An arginine on a loop of the target, a fibronectin type III domain-containing protein from Spirochaetia, meets two helices of a 66-residue minibinder at once. Around it lies a site built mostly of strands, with a mix of aromatic, polar and charged side chains.

Target sequence: MKKAGIAAILLTTFIAACGLKSEGTKLTPIVEGEDAAVGKEYAITLKHVNVYYQSGDTMYIRAEDEDKNGIDIFFTQEQKSKIYNLEPRSNYIYKFKVIKGGKSPDSDLIEVADIEGNIISDSIDVPDTAMRVPFLDGKEGFGKEYTVKAKYRSNTEKDDGTRIAYFSDPDGYQFSLVGTYPEEMHEQVDSLERKEYLVKIKRASELRGGLQGEILEIKPVE

Starting binder: MTEEQIRAMKQLEYWADQLMEIVDADDEDTEEKREKIRKLSEKIIKYGKKHGHDDYVKGRLELILH

The predicted pose of the binder on its target:
Amino acid sequence: MKKAGIAAILLTTFIAACGLKSEGTKLTPIVEGEDAAVGKEYAITLKHVNVYYQSGDTMYIRAEDEDKNGIDIFFTQEQKSKIYNLEPRSNYIYKFKVIKGGKSPDSDLIEVADIEGNIISDSIDVPDTAMRVPFLDGKEGFGKEYTVKAKYRSNTEKDDGTRIAYFSDPDGYQFSLVGTYPEEMHEQVDSLERKEYLVKIKRASELRGGLQGEILEIKPVE
Amino acid sequence: MTEEQIRAMKQLEYWADQLMEIVDADDEDTEEKREKIRKLSEKIIKYGKKHGHDDYVKGRLELILH
């Protein structure tokens, strides 16, 4: 009894020292707190919804609580490798410092852990073909070639003869891949089914919510 | 951009993500689904126009609705 109690205390202490503990699943204290929430730190279990970047390399996570209240959680270039490892639609414990409270709160990321409290690794282990990879590269990826897994949606021909194909992210982010393709690929693109392909794209300029560029190759997923 | 325009852009991004989820869902193309798409698209267009983000909205909706 005494030894079992000592071991339980030590185990509890070790878990608390090594992990991140959730304070809950609701953003209500920040939404209702408004200005009073500013500067406070929270650790809340939230759903990972999407990742964005703005002009000038500012990047943020959109996360939601169980009531669909959202928060934007800004992260730094140093923290970026952890963000690659996050899966959309999955829950994580986000530790953050509130910049703005109210209905559209903003915050700065301090740390992120899985729902068991284990800190997310900063060693990138997501497949190179994940569409989030070129998206999170941001402006550093302009002019580079990527091969990504993408779900075909449709194609169109503009009035000037430019041919464009549209794909979505099969991993659940709300990203689009939008690419021009040469005439020689016309029959191939017309024969595509609404399913996943490996798409090689040379990324062009910035497009919010998507990857834009020149499609160089489309192959079946094997 | 002003603070108002920045906040409006974030709201438009959120609604566009929701619209994309509806459009890309692997479910039946019902009248109900089409009505959801129409209503949300109109809200995005109206809000973008109000806050000076017409160019973003035009481009983003083209990506989603094709």
């Amino acid at each position: 009894m005494k030894k079992a109690g000592i071991a339980a205390i030590l185990l509890t202490t070790f878990i608390a020292a090594c992990g991140l503990k959730s304070e809950g699943t609701k953003l209500t204290p920040i939404v209702e707190g408004e200005d009073a929430a500013v500067g406070k730190e929270y650790a809340i279990t939230l759903k990972h919804v999407n990742v964005y970047y703005q002009s000038g390399d500012t990047m943020y996570i959109r996360a939601e609580d169980e009531d669909k209240n959202g928060i934007d959680i800004f992260f730094t270039q140093e923290q970026k490798s952890k963000i690659y490892n996050l899966e959309p639609r999955s829950n994580y414990i986000y530790k953050f410092k509130v910049i703005k409270g109210g209905k559209s709160p903003d915050s700065d990321l301090i740390e992120v852990a899985d729902i068991e409290g284990n800190i997310i690794s900063d060693s990138i282990d997501v497949p190179d073909t994940a569409m989030r990879v070129p998206f999170l590269d941001g402006k550093e990826g302009f002019g580079k070639e990527y091969t990504v897994k993408a779900k075909y949606r449709s194609n169109t021909e503009k009035d000037d003869g430019t041919r464009i194909a549209y794909f979505s992210d099969p991993d659940g982010y709300q990203f689009s891949l939008v690419g021009t393709y040469p005439e020689e690929m016309h029959e191939q693109v017309d024969s595509l089914e609404r399913k996943e392909y490996l798409v090689k794209i040379k990324r062009a300029s910035e497009l919010r919510g998507g990857l834009q560029g020149e499609i160089l190759e489309i192959k079946p997923v094997e | 951009m002003t603070e108002e325009q920045i906040r409006a852009m974030k709201q438009l991004e959120y609604w566009a993500d929701q619209l994309m989820e509806i459009v890309d869902a692997d479910d039946e193309d019902t009248e109900e689904k089409r009505e959801k798409i129409r209503k949300l698209s109109e809200k995005i267009i109206k809000y973008g126009k109000k806050h000076g983000h017409d160019d973003y909205v035009k481009g983003r909706l083209e990506l989603i609705l094709h």

The structures and binding effects described here may be plausible, but all are computed and none is measured. Each candidate is compared with the template, the best design so far, and edited positions always belong to the binder. At the outset, binder helices 1 and 3 both reach that arginine, target R208.

The first candidate changes D to Y at position 24 in helix 1, where the aspartate hydrogen-bonds to target S168 and forms a salt bridge with target R194. The edit is predicted to weaken binding. No reliable pose emerges, but losing the charge pair or fitting in a bulky ring could be responsible.

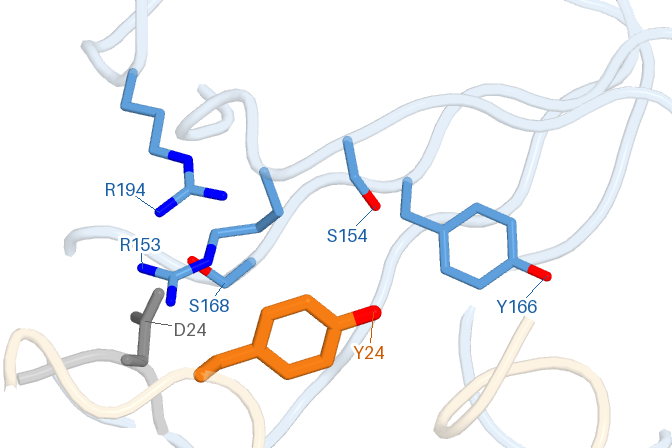
D to Y at position 24, with the old side chain gray, the new one orange, and target residues including S168 and R194 blue. In every panel, a dashed line is a polar contact in that particular model; the description keeps to bonds found in a majority of the models.

Next come M to E at position 9, Y to F at position 14 and R to V at position 60. Binder M9 rests against target R208, Y14 grazes target R62 and E64, and R60 hydrogen-bonds to the backbone of target Q174. This candidate ranks lower. Its placement is uncertain, though valine clearly cannot supply the arginine's hydrogen bond.

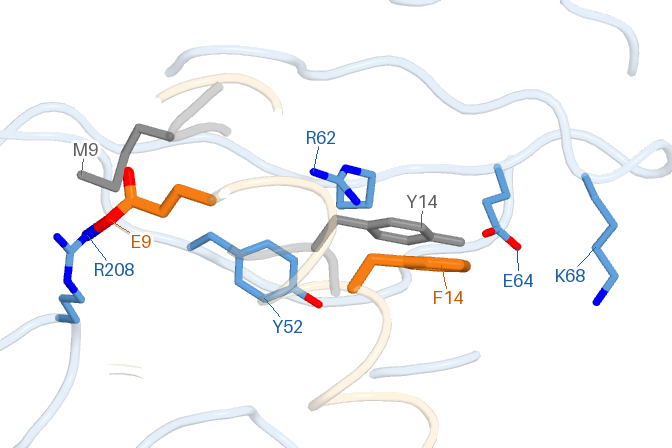
Y to F at position 14 and M to E at position 9, with target Y52, R62, E64 and R208.

M to E at position 9 returns with V to Y at position 23 and I to Q at position 64. The valine and isoleucine use their backbones to hydrogen-bond with target R194 and R153, respectively. The set is predicted to be harmful. Backbone bonds need no particular side chain, and without a dependable pose the cause stays open.

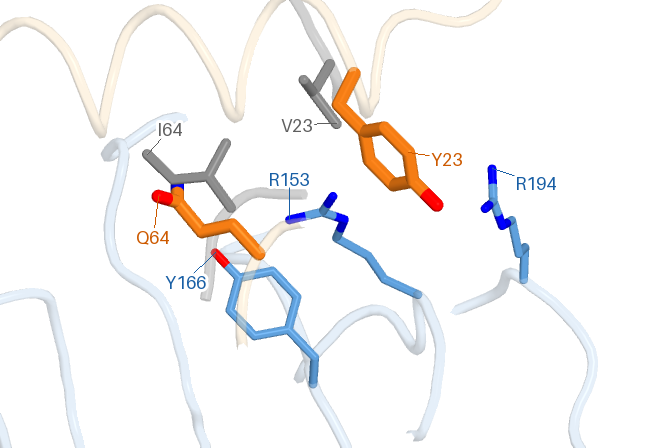
V to Y at position 23 and I to Q at position 64, with target R153, Y166 and R194.

Another candidate combines K to E at position 10, Y to R at position 14 and L to F at position 63. Binder K10 pairs with target D72 and D106, while L63 nestles against target Y166, S176, V178 and L207. These edits are expected to reduce affinity. The geometry is unresolved, but a glutamate facing aspartates would probably be repelled.

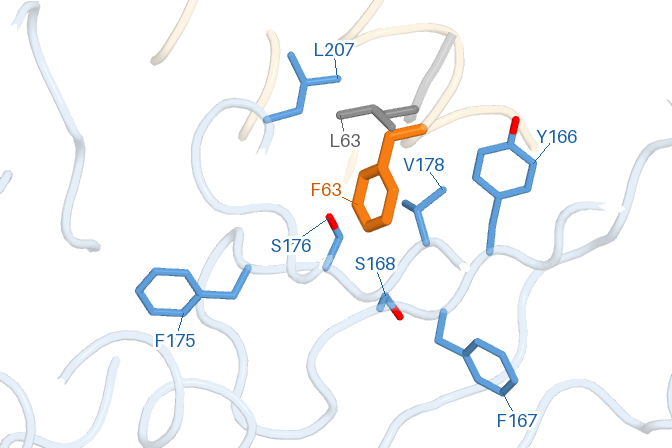
L to F at position 63, among target Y166, S176, V178 and L207.

M to S at position 9 and R to T at position 60 alter the residues that touch target R208 and Q174. Together they are predicted to destabilize the complex. No trustworthy structure results; both replacements may be too short to reach the old partners.

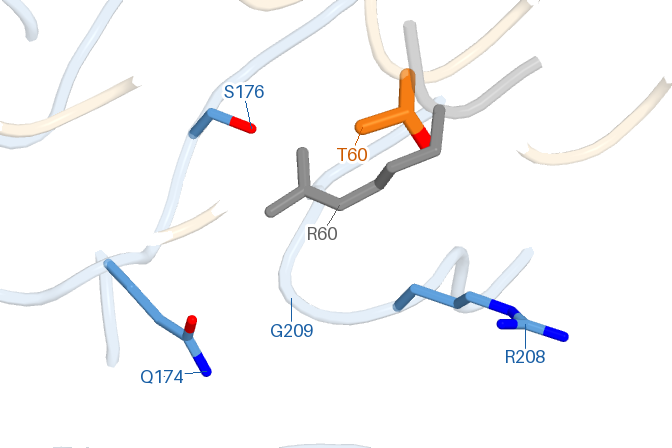
R to T at position 60, near target Q174, S176 and R208.

The next edits are M to Q at position 20, E to R at position 21 and L to I at position 63. Binder M20 lies against target R153, S168 and Q174, and E21 skims target R89 and Q174. The combination is predicted to be harmless, with no gain, so the template stays. Binder Q20 hydrogen-bonds to target S176, R21 remains peripheral, and I63 still meets target V178 and L207. The new bond may offset lost packing.

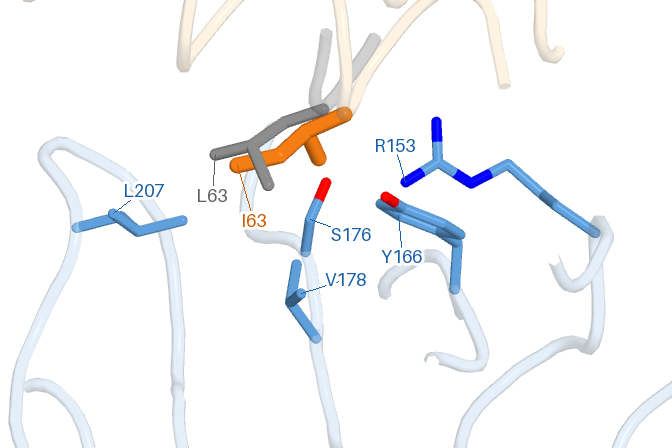
L to I at position 63, with target Y166, V178 and L207.

R to T at position 60 is now paired with H to Y at position 66. The binder's terminal histidine leans on target T156 and Y166 and makes a backbone hydrogen bond to target S154. The pair ranks lower. With no convincing pose, the cost cannot be assigned to either edit.

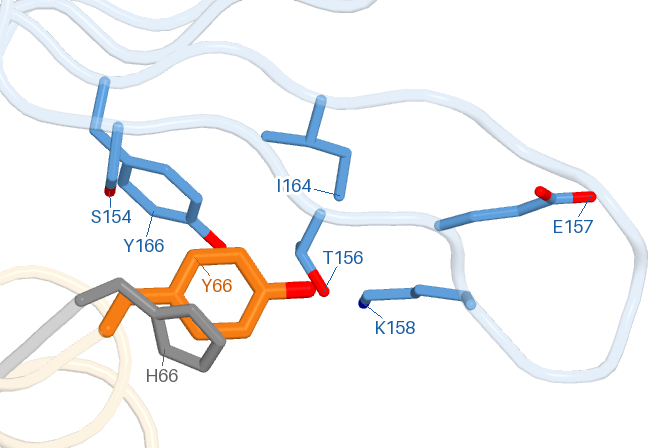
H to Y at position 66, overlaid on the template's pose beside target S154, T156 and Y166.

M to E at position 20, E to D at position 21 and L to M at position 63 revisit the residues facing target R153, Q174 and V178. Binding is predicted to weaken. The new contacts are unclear, but a carboxylate may be costly where binder M20 offered a nonpolar surface.

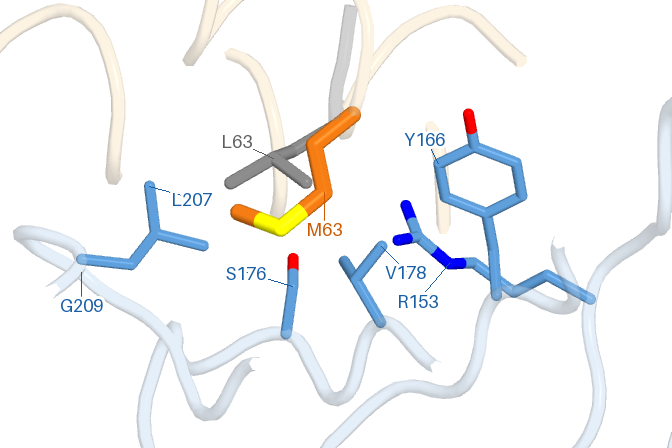
L to M at position 63, laid onto the template's pose near target Y166, V178 and L207.

The following candidate carries Y to Q at position 14, D to S at position 17 and R to N at position 60. Binder D17 hydrogen-bonds to target N50 and Y52 and, like R60, contacts target Q174. Reduced affinity is expected. Although no pose is secure, serine plausibly falls short of the aspartate's hydrogen-bond partners.

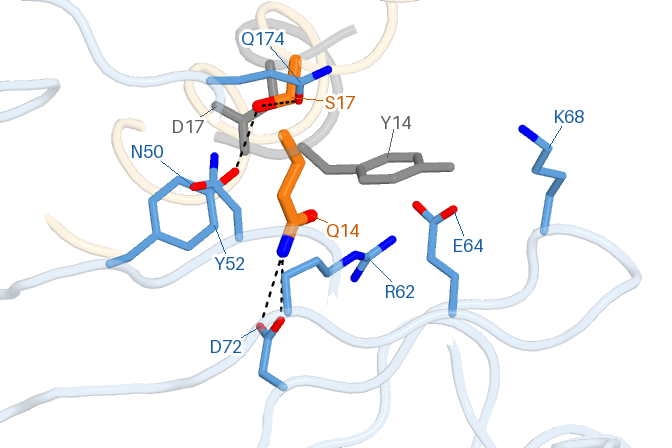
D to S at position 17 and Y to Q at position 14, with target N50, Y52, R62 and E64.

K to G at position 10 comes with E to D at position 62 and L to M at position 63. Binder K10 and L63 hold their acidic and nonpolar patches, whereas E62 only brushes target K158 and Y166. The edits are predicted to be harmful. The arrangement is uncertain, but glycine gives up the lysine's salt bridges and may loosen helix 1.

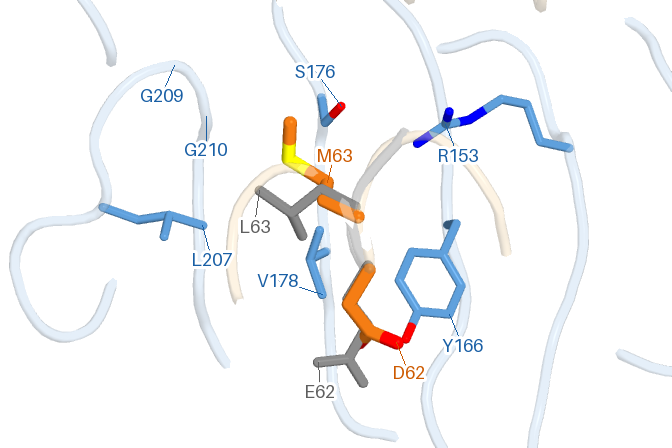
L to M at position 63 and E to D at position 62, superimposed on the template's pose by target Y166, V178 and L207.

Now consider E to D at position 13 with L to I at position 63. Binder E13 touches target Y52, hydrogen-bonds to target Y60 and pairs with target R208. This candidate ranks higher and becomes the template. Binder D13 keeps the Y52 and R208 contacts, I63 sits against target Y166, V178 and L207, and K10 shifts its packing onto target Y60. The hydrogen bonds to target Y60 and the Q174 backbone disappear, so the contacts alone do not explain the gain.

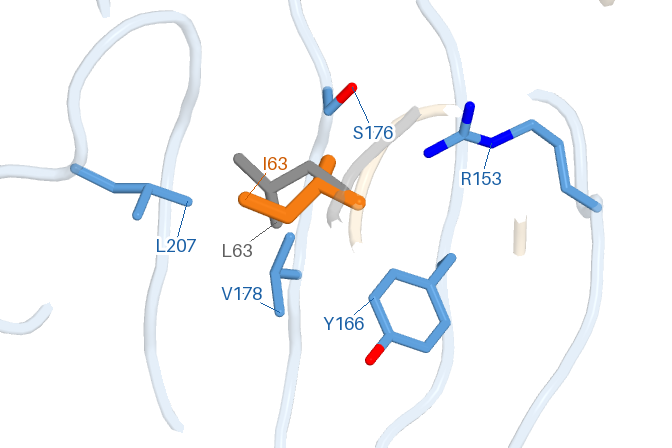
L to I at position 63, beside target R153, Y166, V178 and L207.

On this template come R to L at position 7, D to H at position 17 and Y to F at position 56. Binder R7 lies against the like-charged target K100, D17 bonds to target N50 and Y52, and Y56 rests on target R208. The set is predicted to weaken binding greatly. No credible pose is available, though disruption of the aspartate's hydrogen bonds is a reasonable suspect.

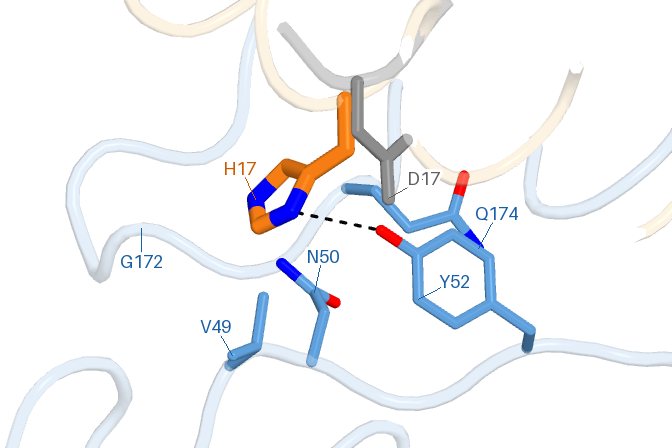
D to H at position 17, with target N50, Y52 and Q174.

M to E at position 9 and D to S at position 24 replace a methionine touching target R208 and an aspartate bonded to target S168. The result ranks lower. Binder E9 gains a salt bridge with R208 and hydrogen bonds to target Q54 and S55, while S24 has no lasting partner. The new bonds may not repay the cost of stripping water from glutamate and losing the S168 contact.

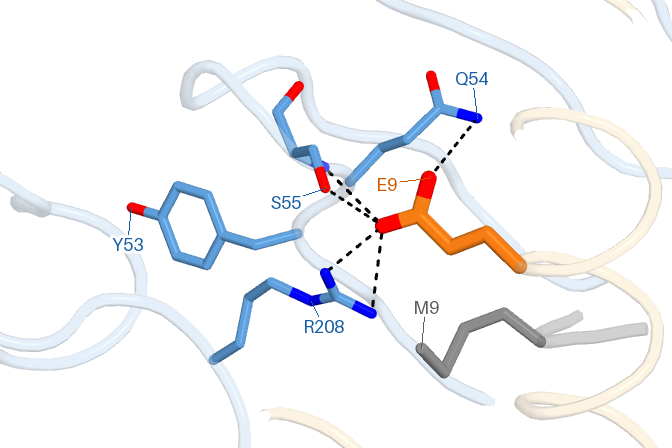
M to E at position 9, with target Q54, S55 and R208.

Helix 1 next receives I to L at position 6, K to R at position 10 and D to L at position 24. Binder I6 scarcely reaches target Q54, K10 pairs with target D72 and D106, and D24 bonds to target S168. The candidate is expected to enhance affinity greatly, and all its edits carry forward. Binder L6 packs against Q54, and L24 against target R153 and S168. Binder R10 keeps the salt bridges, hydrogen-bonds to Q54 and lies on target Y60 and F74. Arginine's broad, flat tip probably suits this acidic, aromatic patch, although the credit may be shared with L24.

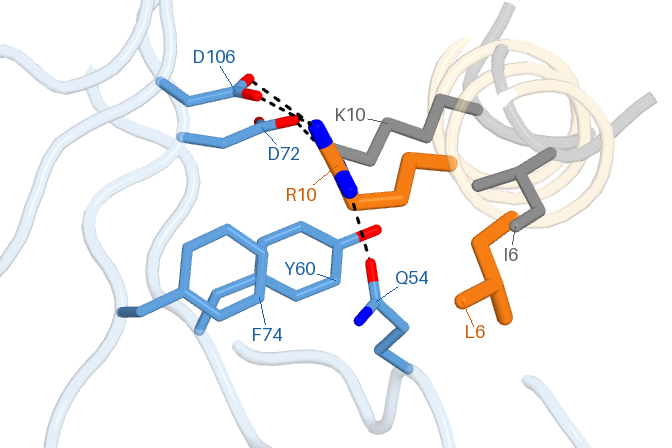
K to R at position 10 and I to L at position 6, with target Q54, Y60, D72, F74 and D106.

L to V at position 24, R to M at position 60 and I to V at position 63 follow. Binder L24 and I63 both contact target R153, while R60 now only grazes target R208 and G209. The edits are predicted to destabilize the complex. Binder V24 hardly reaches its neighbors, M60 stays marginal, and V63 packs only against target V178. Valine seems too small at one or both sites.

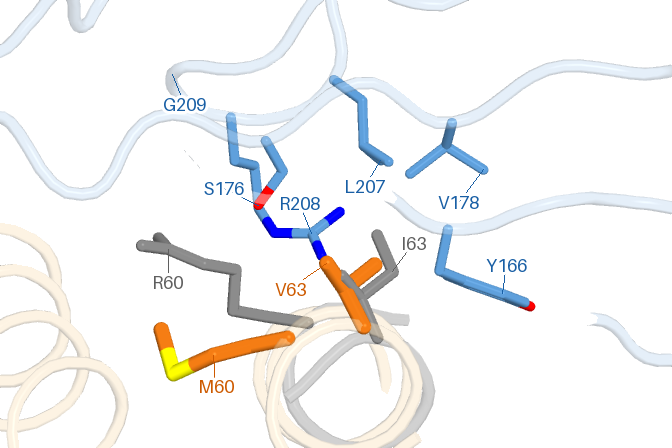
I to V at position 63 and R to M at position 60, with target Y166, V178, L207 and R208.

D to N at position 13 and R to Q at position 60 neutralize the salt-bridge partner of target R208 and a side chain that merely skims it. This candidate ranks far lower. Binder N13 hydrogen-bonds to target Y52 and Y60, but the salt bridge is gone, and Q60 makes little contact. The lost charge pair is the likeliest cause, though it is not tested alone.

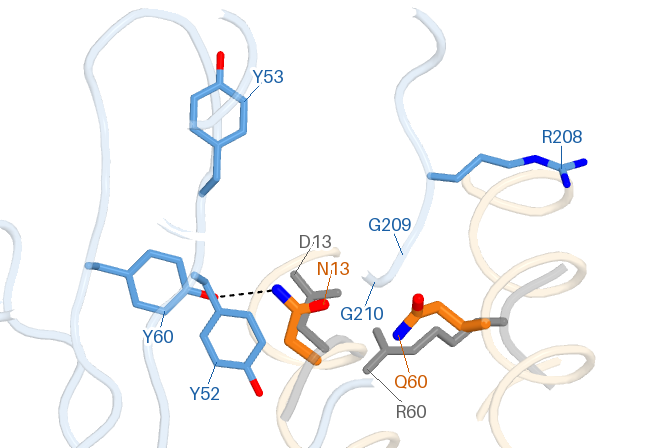
D to N at position 13 and R to Q at position 60, with target Y52, Y60 and R208.

A lone edit, L to I at position 6, restores the starting residue where leucine touches target Q54. It is predicted to strengthen binding and joins the template. Isoleucine also packs against Q54, while binder E21 and L24 gain packing on target Q174, perhaps because helix 1 settles a little differently.

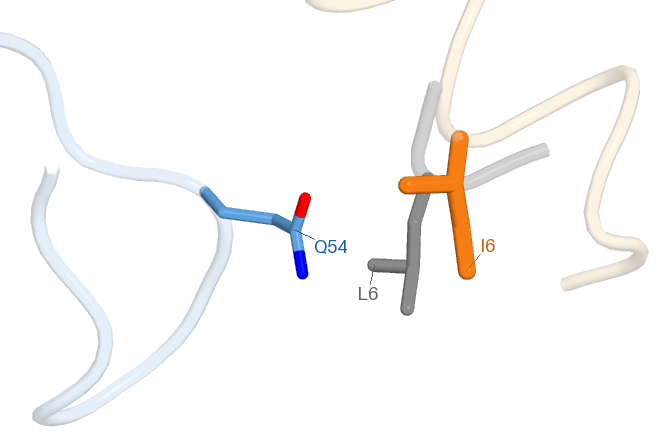
L to I at position 6, next to target Q54.

E to S at position 21 is combined with I to F at position 63. Binder E21 now pairs with target R89 and contacts target Q174, and I63 makes a backbone hydrogen bond to target R153. Affinity is expected to be sharply reduced. Binder S21 bonds to Q174 but loses the salt bridge, and F63 keeps the nonpolar contacts but loses the backbone bond. Either loss could matter.

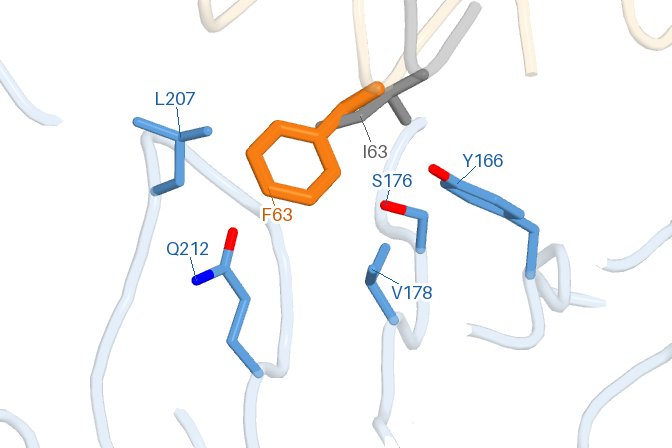
I to F at position 63, among target Y166, V178 and L207.

The best design is therefore the template carrying R10, D13, L24 and I63, with its original I6, and it ranks far higher than the start.

Final binder: MTEEQIRAMRQLDYWADQLMEIVLADDEDTEEKREKIRKLSEKIIKYGKKHGHDDYVKGRLEIILH

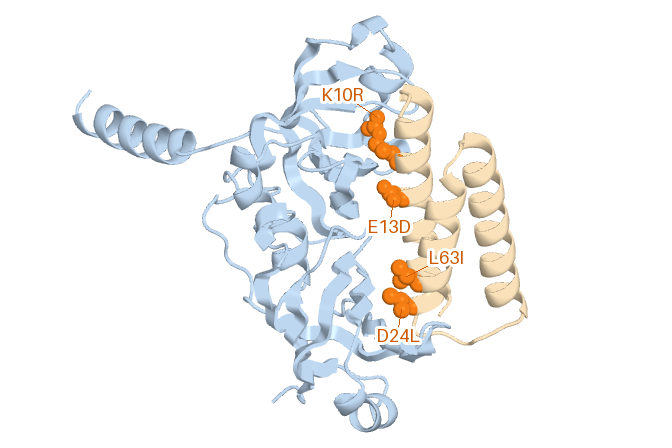
The final complex, with the target pale blue, the binder pale orange and side chains that differ from the start as orange spheres.

Along binder helix 1, the predictions favor arginine at position 10 for the target's acidic, aromatic patch, aspartate at 13 for target R208, and aspartate at 17 for target N50 and Y52. They also favor isoleucine over leucine at 6, methionine at 9, glutamate at 21 facing target R89, and leucine at 24 against target R153 and S168. In helix 3, isoleucine at 63 suits target Y166, V178 and L207, while binder Y56 and the terminal H66 supply further packing.

The lower-ranked candidates argue against removing the charges at binder positions 10, 13 and 17, placing glutamate at 9 or tyrosine at 24, and using valine, methionine or phenylalanine at 63. Every candidate that replaces binder R60 also ranks lower, despite its sparse contacts. Most of these preferences are inferred from combined edits, since only tyrosine at 24 and isoleucine at 6 are tested alone.